Biochemist: What is the target, and where does the binder sit?

Structural biologist: It is a DUF4365 domain-containing protein from Gemmataceae. The site spans strands and loops rich in lysine, arginine and proline.

Biochemist: The target sequence is: MTPEQQMEQFSLAYVRAVAAAAGVNVARPEVDSDSVDLMFSLKSVRDRLQSPILQAQIKCTAKKIPAGIKPLRFELKLKNYTELIGPRLIPKILIVVCVPPKPANWLTQDEKSLALMHCGYFVSLANRPDTPNERSVTVRLPRENLFSVAKLRALLEPGGLE

Our starting minibinder, 83 residues long, is: MRIDLGKGYYAEVEIEAKRDENGNIKYFVVRAREVWIVDGEEVIEEFEQYFFDVEEMLDFLLDSYDDEEAAKLIFREVEELLQ

Here is the predicted structure of the unmutated complex.
């Protein structure tokens, strides 16, 4: 497995773990289209009018994340950017999972716990404009958008992307 | 321009309007060099970002460098660029 493939697989596992803990259903598209890596859904037992679905593109970075207020920046391929911007019937977000530089440090574990290092951030690019960039676009992920159980559940509620 | 965001975090930002042979603006470019401290060491991140519209560039800059003094510098630089 290449380093890039290893990062991809770990980031998917990270996101699946959070979704499982949130009680959120996860599916992968059988056919690669629209740059969708995972689909999240939550069946509403009390609101028959809603079974919310959220799509996500998942990326991984080994870039160091400073303490404080600096936003995370991620270089996103133009194709992926183009597929994330604009209005959609089903919302689609970018998730970037941040890992230590060395794979040996991605996990800390003992008999009591498994910790996946370090965190993920998310952002909606739906309101972002088209760009004259030719290869890639640098996008900003706010530090307050920590991808967590609570945030994933909130994103699946009406108005959750607002 | 130089934007100081505190605690050793600052950005050196250049903006440019790319014009065609008739002087009409084709697009805008932001070039940034952002510097901050991680574990007592300086870390540098450089990028450039392109925009079709000045309002989009302005929104990007104000969102990226959310500070009252930074906003004043950004507005001034953008006004000069459009002359």
């Amino acid at each position: 497995m290449t380093p890039e493939q290893q990062m991809e697989q770990f980031s998917l596992a990270y996101v699946r773990a959070v979704a499982a803990a949130a009680g959120v259903n996860v599916a992968r598209p059988e056919v690669d289209s629209d740059s969708v890596d995972l689909m999240f859904s939550l069946k509403s037992v009390r609101d028959r009018l809603q079974s919310p679905i959220l799509q996500a593109q998942i990326k991984c970075t080994a870039k160091k994340i400073p303490a404080g207020i600096k936003p995370l920046r991620f270089e996103l391929k133009l194709k992926n950017y183009t597929e994330l911007i604009g209005p959609r019937l089903i919302p689609k977000i970018l998730i970037v999972v941040c890992v230590p530089p060395k794979p040996a440090n991605w996990l800390t574990q003992d008999e009591k716990s498994l910790a996946l290092m370090h965190c993920g951030y998310f952002v909606s690019l739906a309101n972002r404009p088209d760009t004259p960039n030719e290869r890639s676009v640098t996008v900003r992920l706010p530090r307050e958008n920590l991808f967590s159980v609570a945030k994933l559940r909130a994103l699946l509620e009406p108005g959750g992307l607002e | 321009m130089r934007i100081d965001l505190g605690k050793g975090y600052y950005a050196e930002v250049e903006i440019e309007a790319k014009r065609d042979e008739n002087g009409n603006i084709k697009y805008f470019v932001v070039r940034a060099r952002e510097v901050w401290i991680v574990d007592g060491e300086e870390v540098i991140e450089e990028f450039e970002q392109y925009f079709f519209d000045v309002e989009e560039m302005l929104d990007f800059l104000l969102d990226s460098y959310d500070d009252e003094e930074a906003a004043k510098l950004i507005f001034r630089e953008v006004e000069e660029l459009l002359q």

What kind of evidence do we have?

Structural biologist: Every structure and outcome here is a computed prediction, with no binding measured. Each design makes substitutions in the current lead, the best binder so far, and is compared with it.

Biochemist: How does Glu56Ile + Phe60Leu fare, in the binder's first helix?

Structural biologist: Computed binding goes down. Originally, Glu56 rests against the target's Pro129, while Phe60 grazes its Arg73, Arg128 and Thr138. The variant cannot be placed reliably, so contacts don't reveal which substitution is responsible.

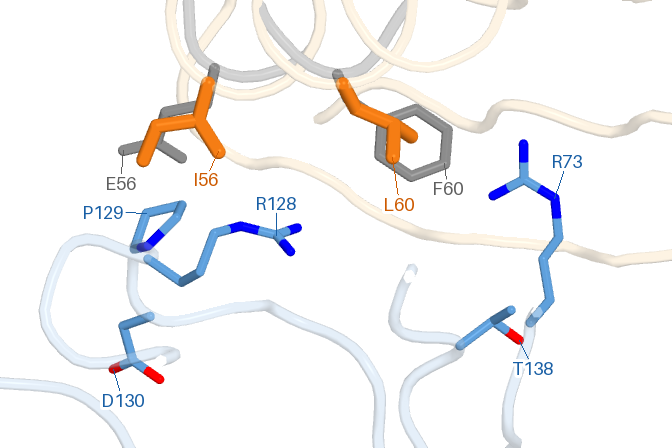
Glu56Ile + Phe60Leu overlaid on the earlier pose, with old side chains gray, new ones orange, and target residues including Arg73, Pro129 and Thr138 blue. Each close-up shows one of several predicted models, with close polar atoms joined by dashes; only those that persist from model to model count as bonds in the text.

Biochemist: And Phe52Trp + Glu56Gln?

Structural biologist: That design is predicted to bind better and becomes the current lead. In a binder loop, Trp52 keeps phenylalanine's contacts with the target's Thr131 and Pro132 but loses Asp130. Gln56 still meets the target's Pro129. The broader ring may suit the proline surface, though neither substitution is tested alone.

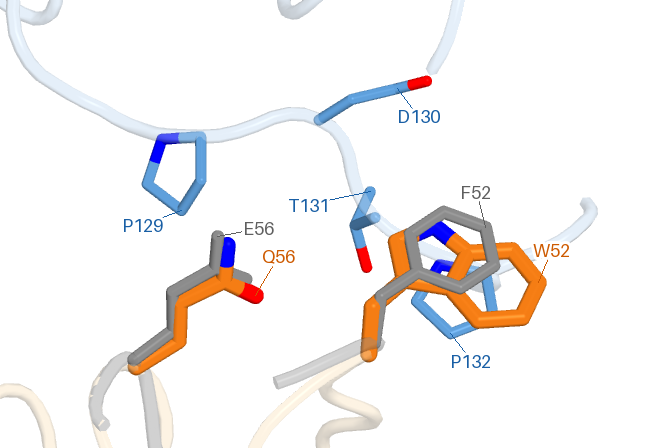
Phe52Trp + Glu56Gln beside target residues Pro129 through Pro132.

Biochemist: What about Asp63Ser, in the first helix?

Structural biologist: Computed binding is about level, so Asp63 stays. Aspartate forms salt bridges with the target's Arg128 and Arg140, whereas serine only brushes Arg140. Those charge pairs apparently bring little net benefit.

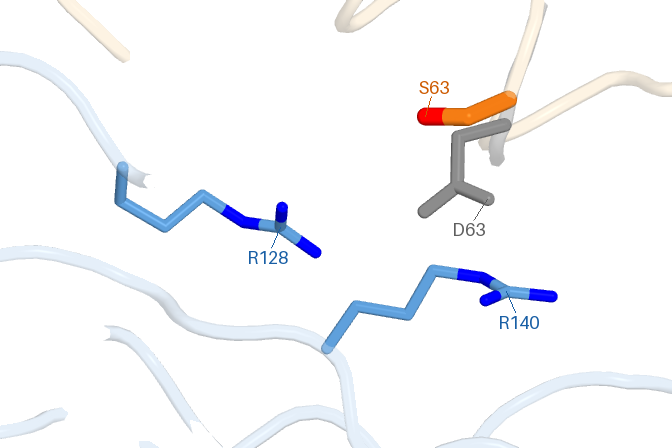
Asp63Ser with the target's Arg128 and Arg140.

Biochemist: And Asp63Leu?

Structural biologist: It ties by the score and isn't kept. Leucine loses both salt bridges but lies against the target's Arg140, hydrogen bonding to it through the binder backbone. A negative charge seems optional here.

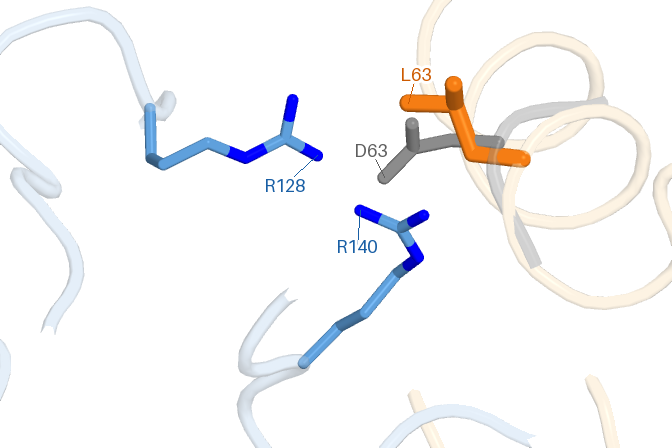
Asp63Leu with the target's Arg128 and Arg140.

Biochemist: What does Gln49Asn do, in the fourth strand?

Structural biologist: Computed binding goes up, and it is carried forward. Both amides hydrogen bond to the backbone of the target's Thr138, but asparagine also nestles against that residue. The shorter side chain probably fits more snugly, although the binder's Glu34 loses its packing against the target's Arg73.

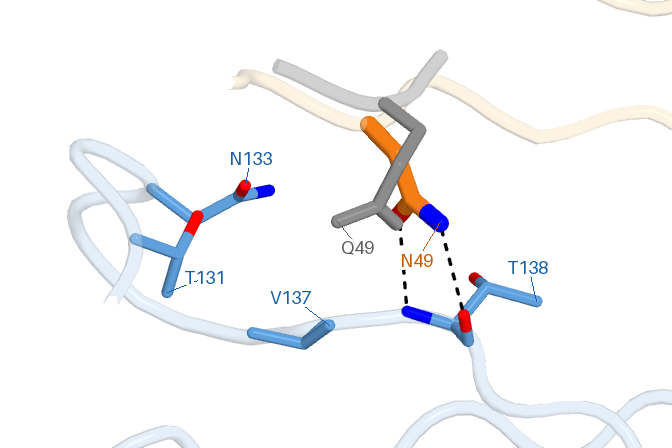
Gln49Asn among target residues Thr131, Asn133, Val137 and Thr138.

Biochemist: Next door, Tyr50Met?

Structural biologist: It is predicted to strengthen binding and joins the current lead. Either residue uses its backbone to hydrogen bond with the target's Thr131 and Asn133, and lies against Pro132 and Asn133. Methionine is more flexible, but the unchanged contacts don't explain the gain.

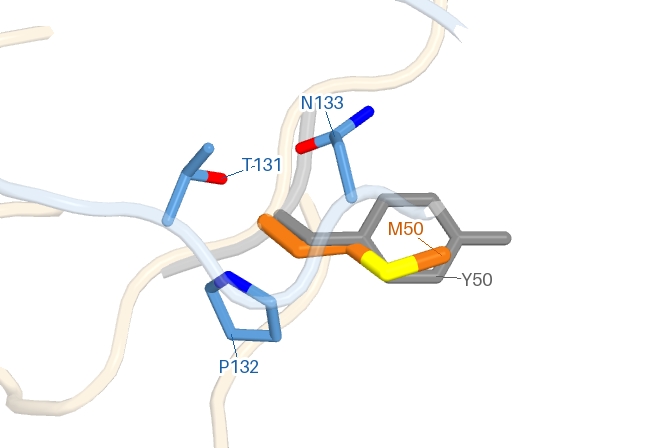
Tyr50Met beside the target's Thr131, Pro132 and Asn133.

Biochemist: How about Glu34Asp, in the third strand?

Structural biologist: Computed binding drops sharply. Glu34 makes salt bridges with the target's Lys70 and Arg73 and also leans on Lys70. The variant has no dependable placement. Aspartate keeps the charge but is one methylene shorter, so reach probably matters.

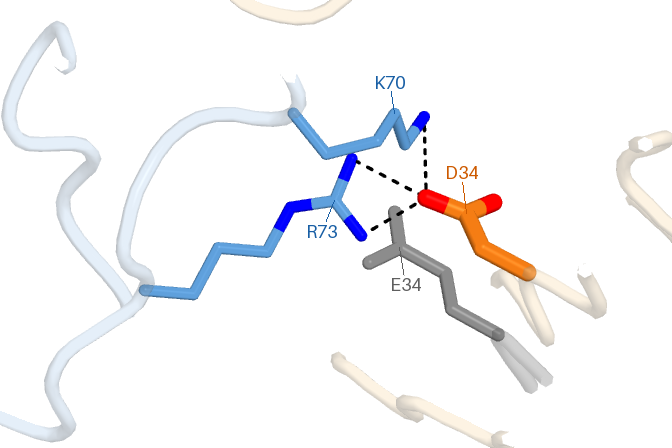
Glu34Asp with the target's Lys70 and Arg73.

Biochemist: And Glu34Tyr?

Structural biologist: That design is predicted to bind far worse. Tyrosine touches and hydrogen bonds to the target's Arg73, but both salt bridges vanish. The binder's Trp36 trades the target's Lys70 for Ile65, and the binder's Glu45 and Ser64 lose their Arg73 contacts. Position 34 seems to need charge and length together.

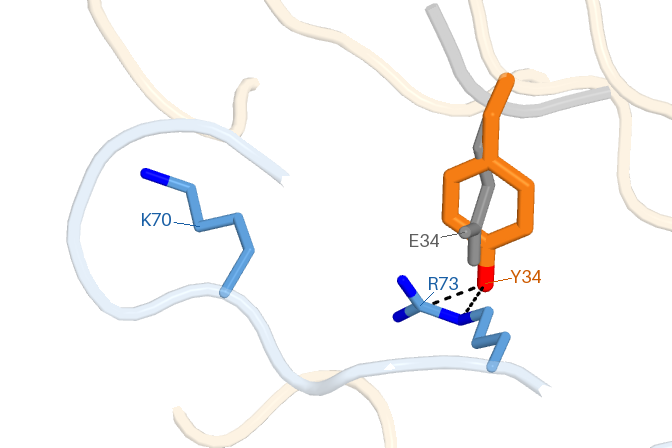
Glu34Tyr with the target's Lys70 and Arg73.

Biochemist: What happens with Asp39Glu, in a loop?

Structural biologist: Predicted binding hardly moves, and the current lead stands. Aspartate only skims the target's Lys64, and glutamate finds no consistent partner, suggesting a peripheral position.

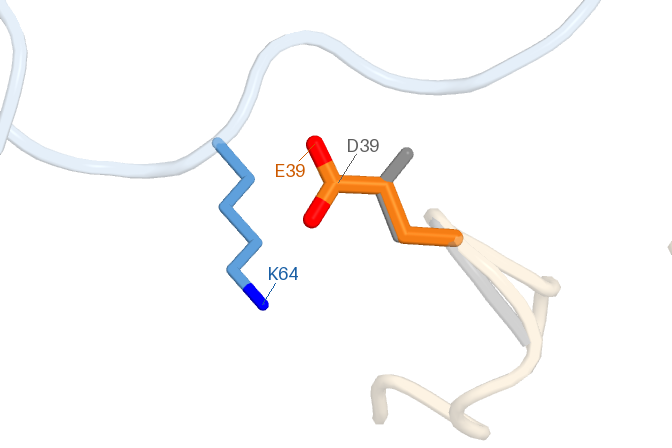
Asp39Glu near the target's Lys64.

Biochemist: And Asn49Phe + Ser64Ala?

Structural biologist: It is far inferior by the score. Phenylalanine meets the target's Val137 but gives up the hydrogen bond and packing with Thr138. In the first helix, alanine loses serine's hydrogen bond to the target's Arg73. The binder's Val38 also leaves the target's Lys64. Either missing polar group could contribute.

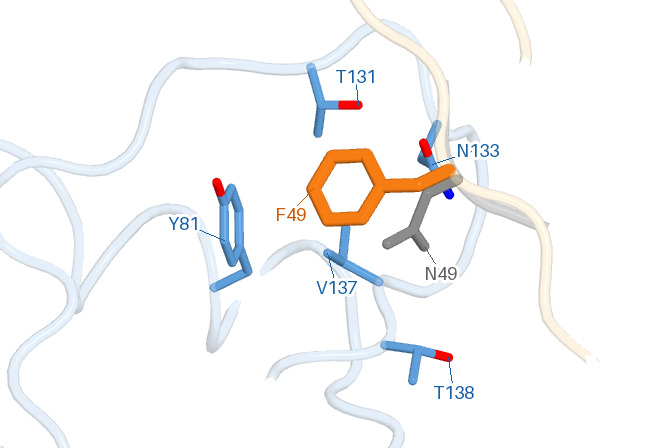
Asn49Phe among target residues including Val137 and Thr138.

Biochemist: What about Glu34Asp + Gln56Glu?

Structural biologist: The pair is predicted to weaken binding greatly. No trustworthy arrangement emerges, so the fate of the contacts with the target's Lys70, Arg73 and Pro129 is unclear. Glu34Asp causes a large drop alone, making it the likely cause.

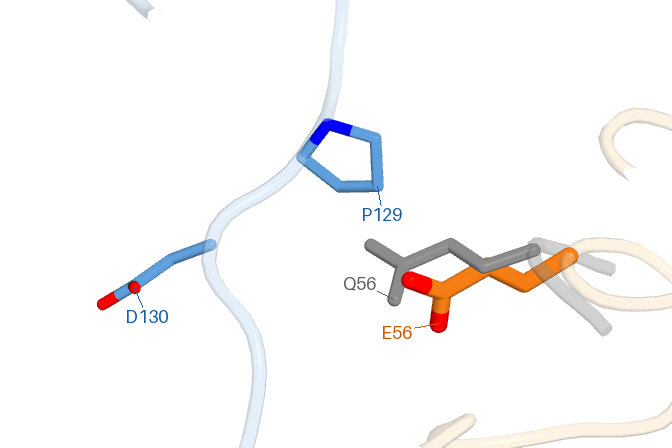
Gln56Glu overlaid on the earlier pose, beside the target's Pro129 and Asp130.

Biochemist: And Ile37Leu, in the third strand?

Structural biologist: Computed binding is essentially unchanged, so Ile37 remains. Both isomers scarcely reach the target's Ala67, which presumably leaves little for different branching to affect.

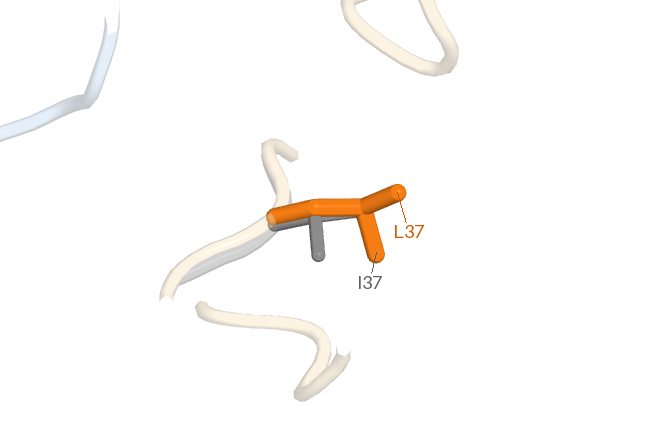
Ile37Leu, with no target residue close enough to draw.

Biochemist: How does Gln56Glu + Phe75Leu do?

Structural biologist: It is comparable by the score and isn't adopted. Amide and acid both rest on the target's Pro129, while position 75, in the binder's second helix, makes no lasting target contact either way. This hints that Trp52 drives the earlier gain, without isolating it.

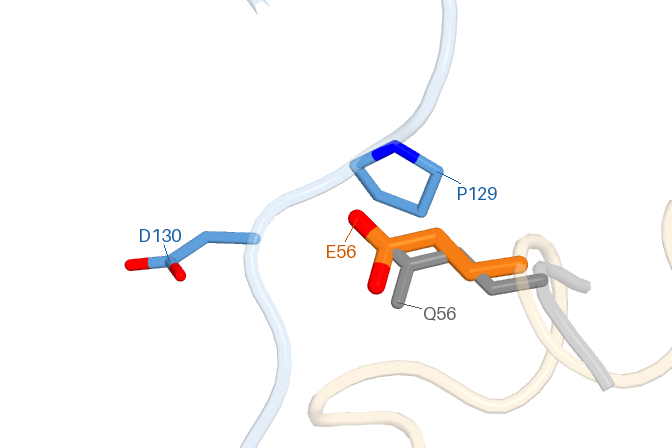
Gln56Glu beside the target's Pro129 and Asp130.

Biochemist: And Trp36Tyr + Ser64Asp?

Structural biologist: That design is predicted to bind about equally, leaving the current lead in place. In the third strand, tyrosine covers the target's Pro66 and Lys70 as tryptophan does. Asp64 replaces a hydrogen bond with salt bridges to the target's Arg73 and Arg140. The binder's Glu41 also pairs with the target's Lys64, while the binder's Asn49 loses packing against the target's Thr138. The cost of stripping water from charges may offset the new pairs.

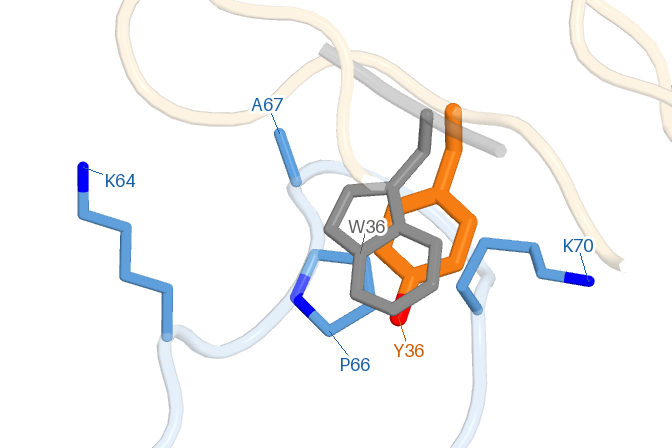
Trp36Tyr among the target's Lys64, Pro66, Ala67 and Lys70.

Biochemist: What about Met50Tyr + Trp52Arg?

Structural biologist: Computed binding goes down. Arginine gains a salt bridge to the target's Asp130 and a hydrogen bond to its Thr131 backbone, but binder residues 48 and 50 lose their backbone hydrogen bonds to the target's Asn133. Restoring tyrosine undoes an earlier gain, so arginine's own effect is uncertain.

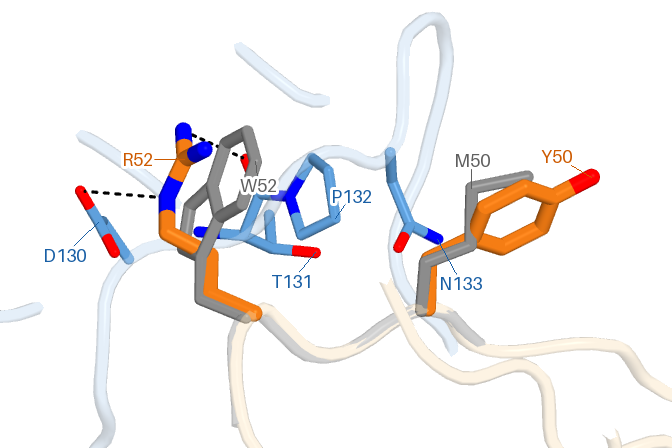
Met50Tyr + Trp52Arg along target residues Asp130 through Asn133.

Biochemist: And Asp39Lys + Glu45Asp?

Structural biologist: It is predicted to bind much worse. In the current lead, Glu45 reaches from the fourth strand to pair with the target's Lys63 and lie against Arg73. The variant's placement is unresolved. Shortening that acid, or putting lysine near the target's Lys64, could each be costly.

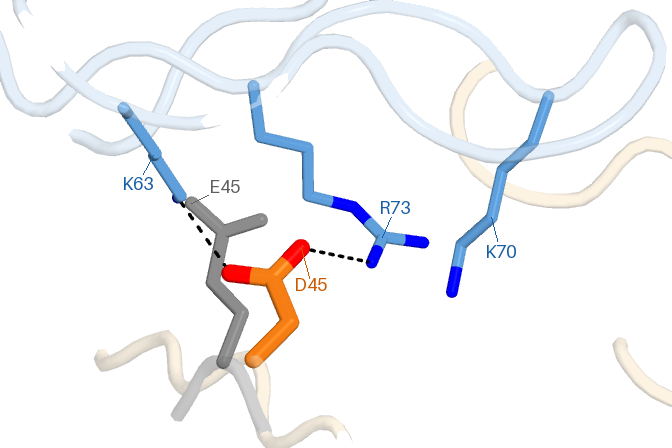
Glu45Asp with the target's Lys63, Lys70 and Arg73.

Biochemist: How about Ile3Leu + Phe51Tyr?

Structural biologist: It is superior by the score and becomes the current lead. Binder position 3, in the first strand, has no persistent target contact, and either ring at 51, in the fourth, just grazes the target's Pro132. The contacts offer no explanation, and neither substitution can take sole credit.

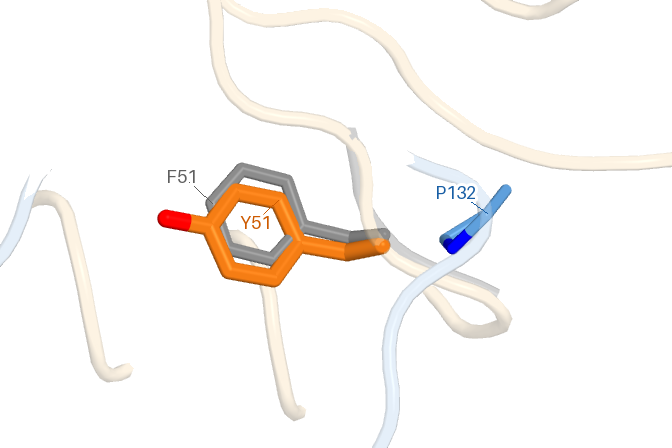
Phe51Tyr near the target's Pro132.

Biochemist: And Asp63Tyr?

Structural biologist: It is predicted to weaken binding. Tyrosine lies against the target's Arg140 in place of a salt bridge, while the binder's Asp59 picks up one with the target's Arg128. Since serine and leucine are tolerated in an earlier lead, aromatic bulk is a likelier problem than lost charge.

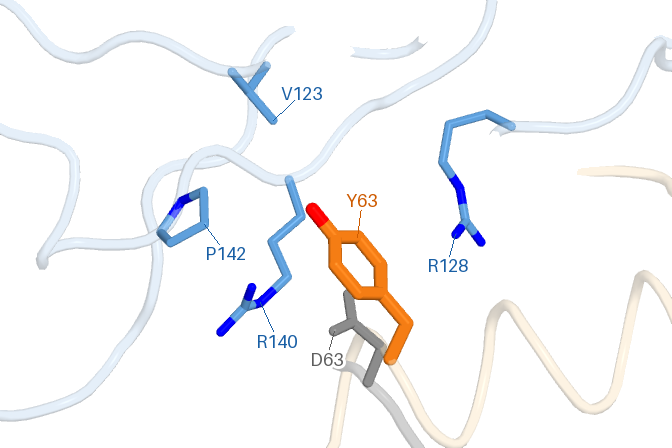
Asp63Tyr among the target's Val123, Arg128, Arg140 and Pro142.

Biochemist: Which design comes out best overall?

Structural biologist: The one carrying Ile3Leu + Gln49Asn + Tyr50Met + Phe51Tyr + Phe52Trp + Glu56Gln. It is predicted to bind far better than the start, with a confidently modelled interface.

Its sequence is: MRLDLGKGYYAEVEIEAKRDENGNIKYFVVRAREVWIVDGEEVIEEFENMYWDVEQMLDFLLDSYDDEEAAKLIFREVEELLQ

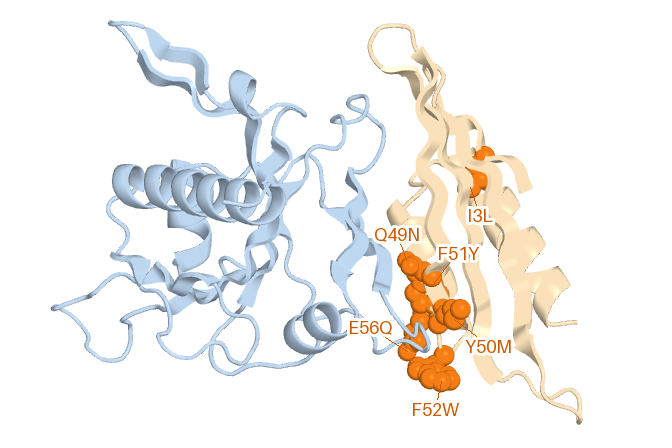
The whole final complex, with the target pale blue, the binder pale orange, and side chains that differ from the start as orange spheres.

Biochemist: So what does this target want from a binder?

Structural biologist: The predictions favor long acidic side chains facing the target's Lys63, Lys70 and Arg73: glutamate at binder position 34, and probably at 45. They favor a short amide at 49 against the target's Thr138, then methionine at 50 and probably tryptophan at 52 around its Pro132, with backbone hydrogen bonds to that loop preserved.

The binder's aromatic Tyr9, Tyr27, Trp36 and Phe47 supply further packing, though only position 36 is varied. Its Ser64 offers a polar partner to the target's Arg73.

The predictions disfavor shortening or neutralizing the binder's Glu34, putting tyrosine at 63, and removing the polar groups at 49 and 64 together. Extra salt bridges do not reliably raise computed binding, even on this positively charged site.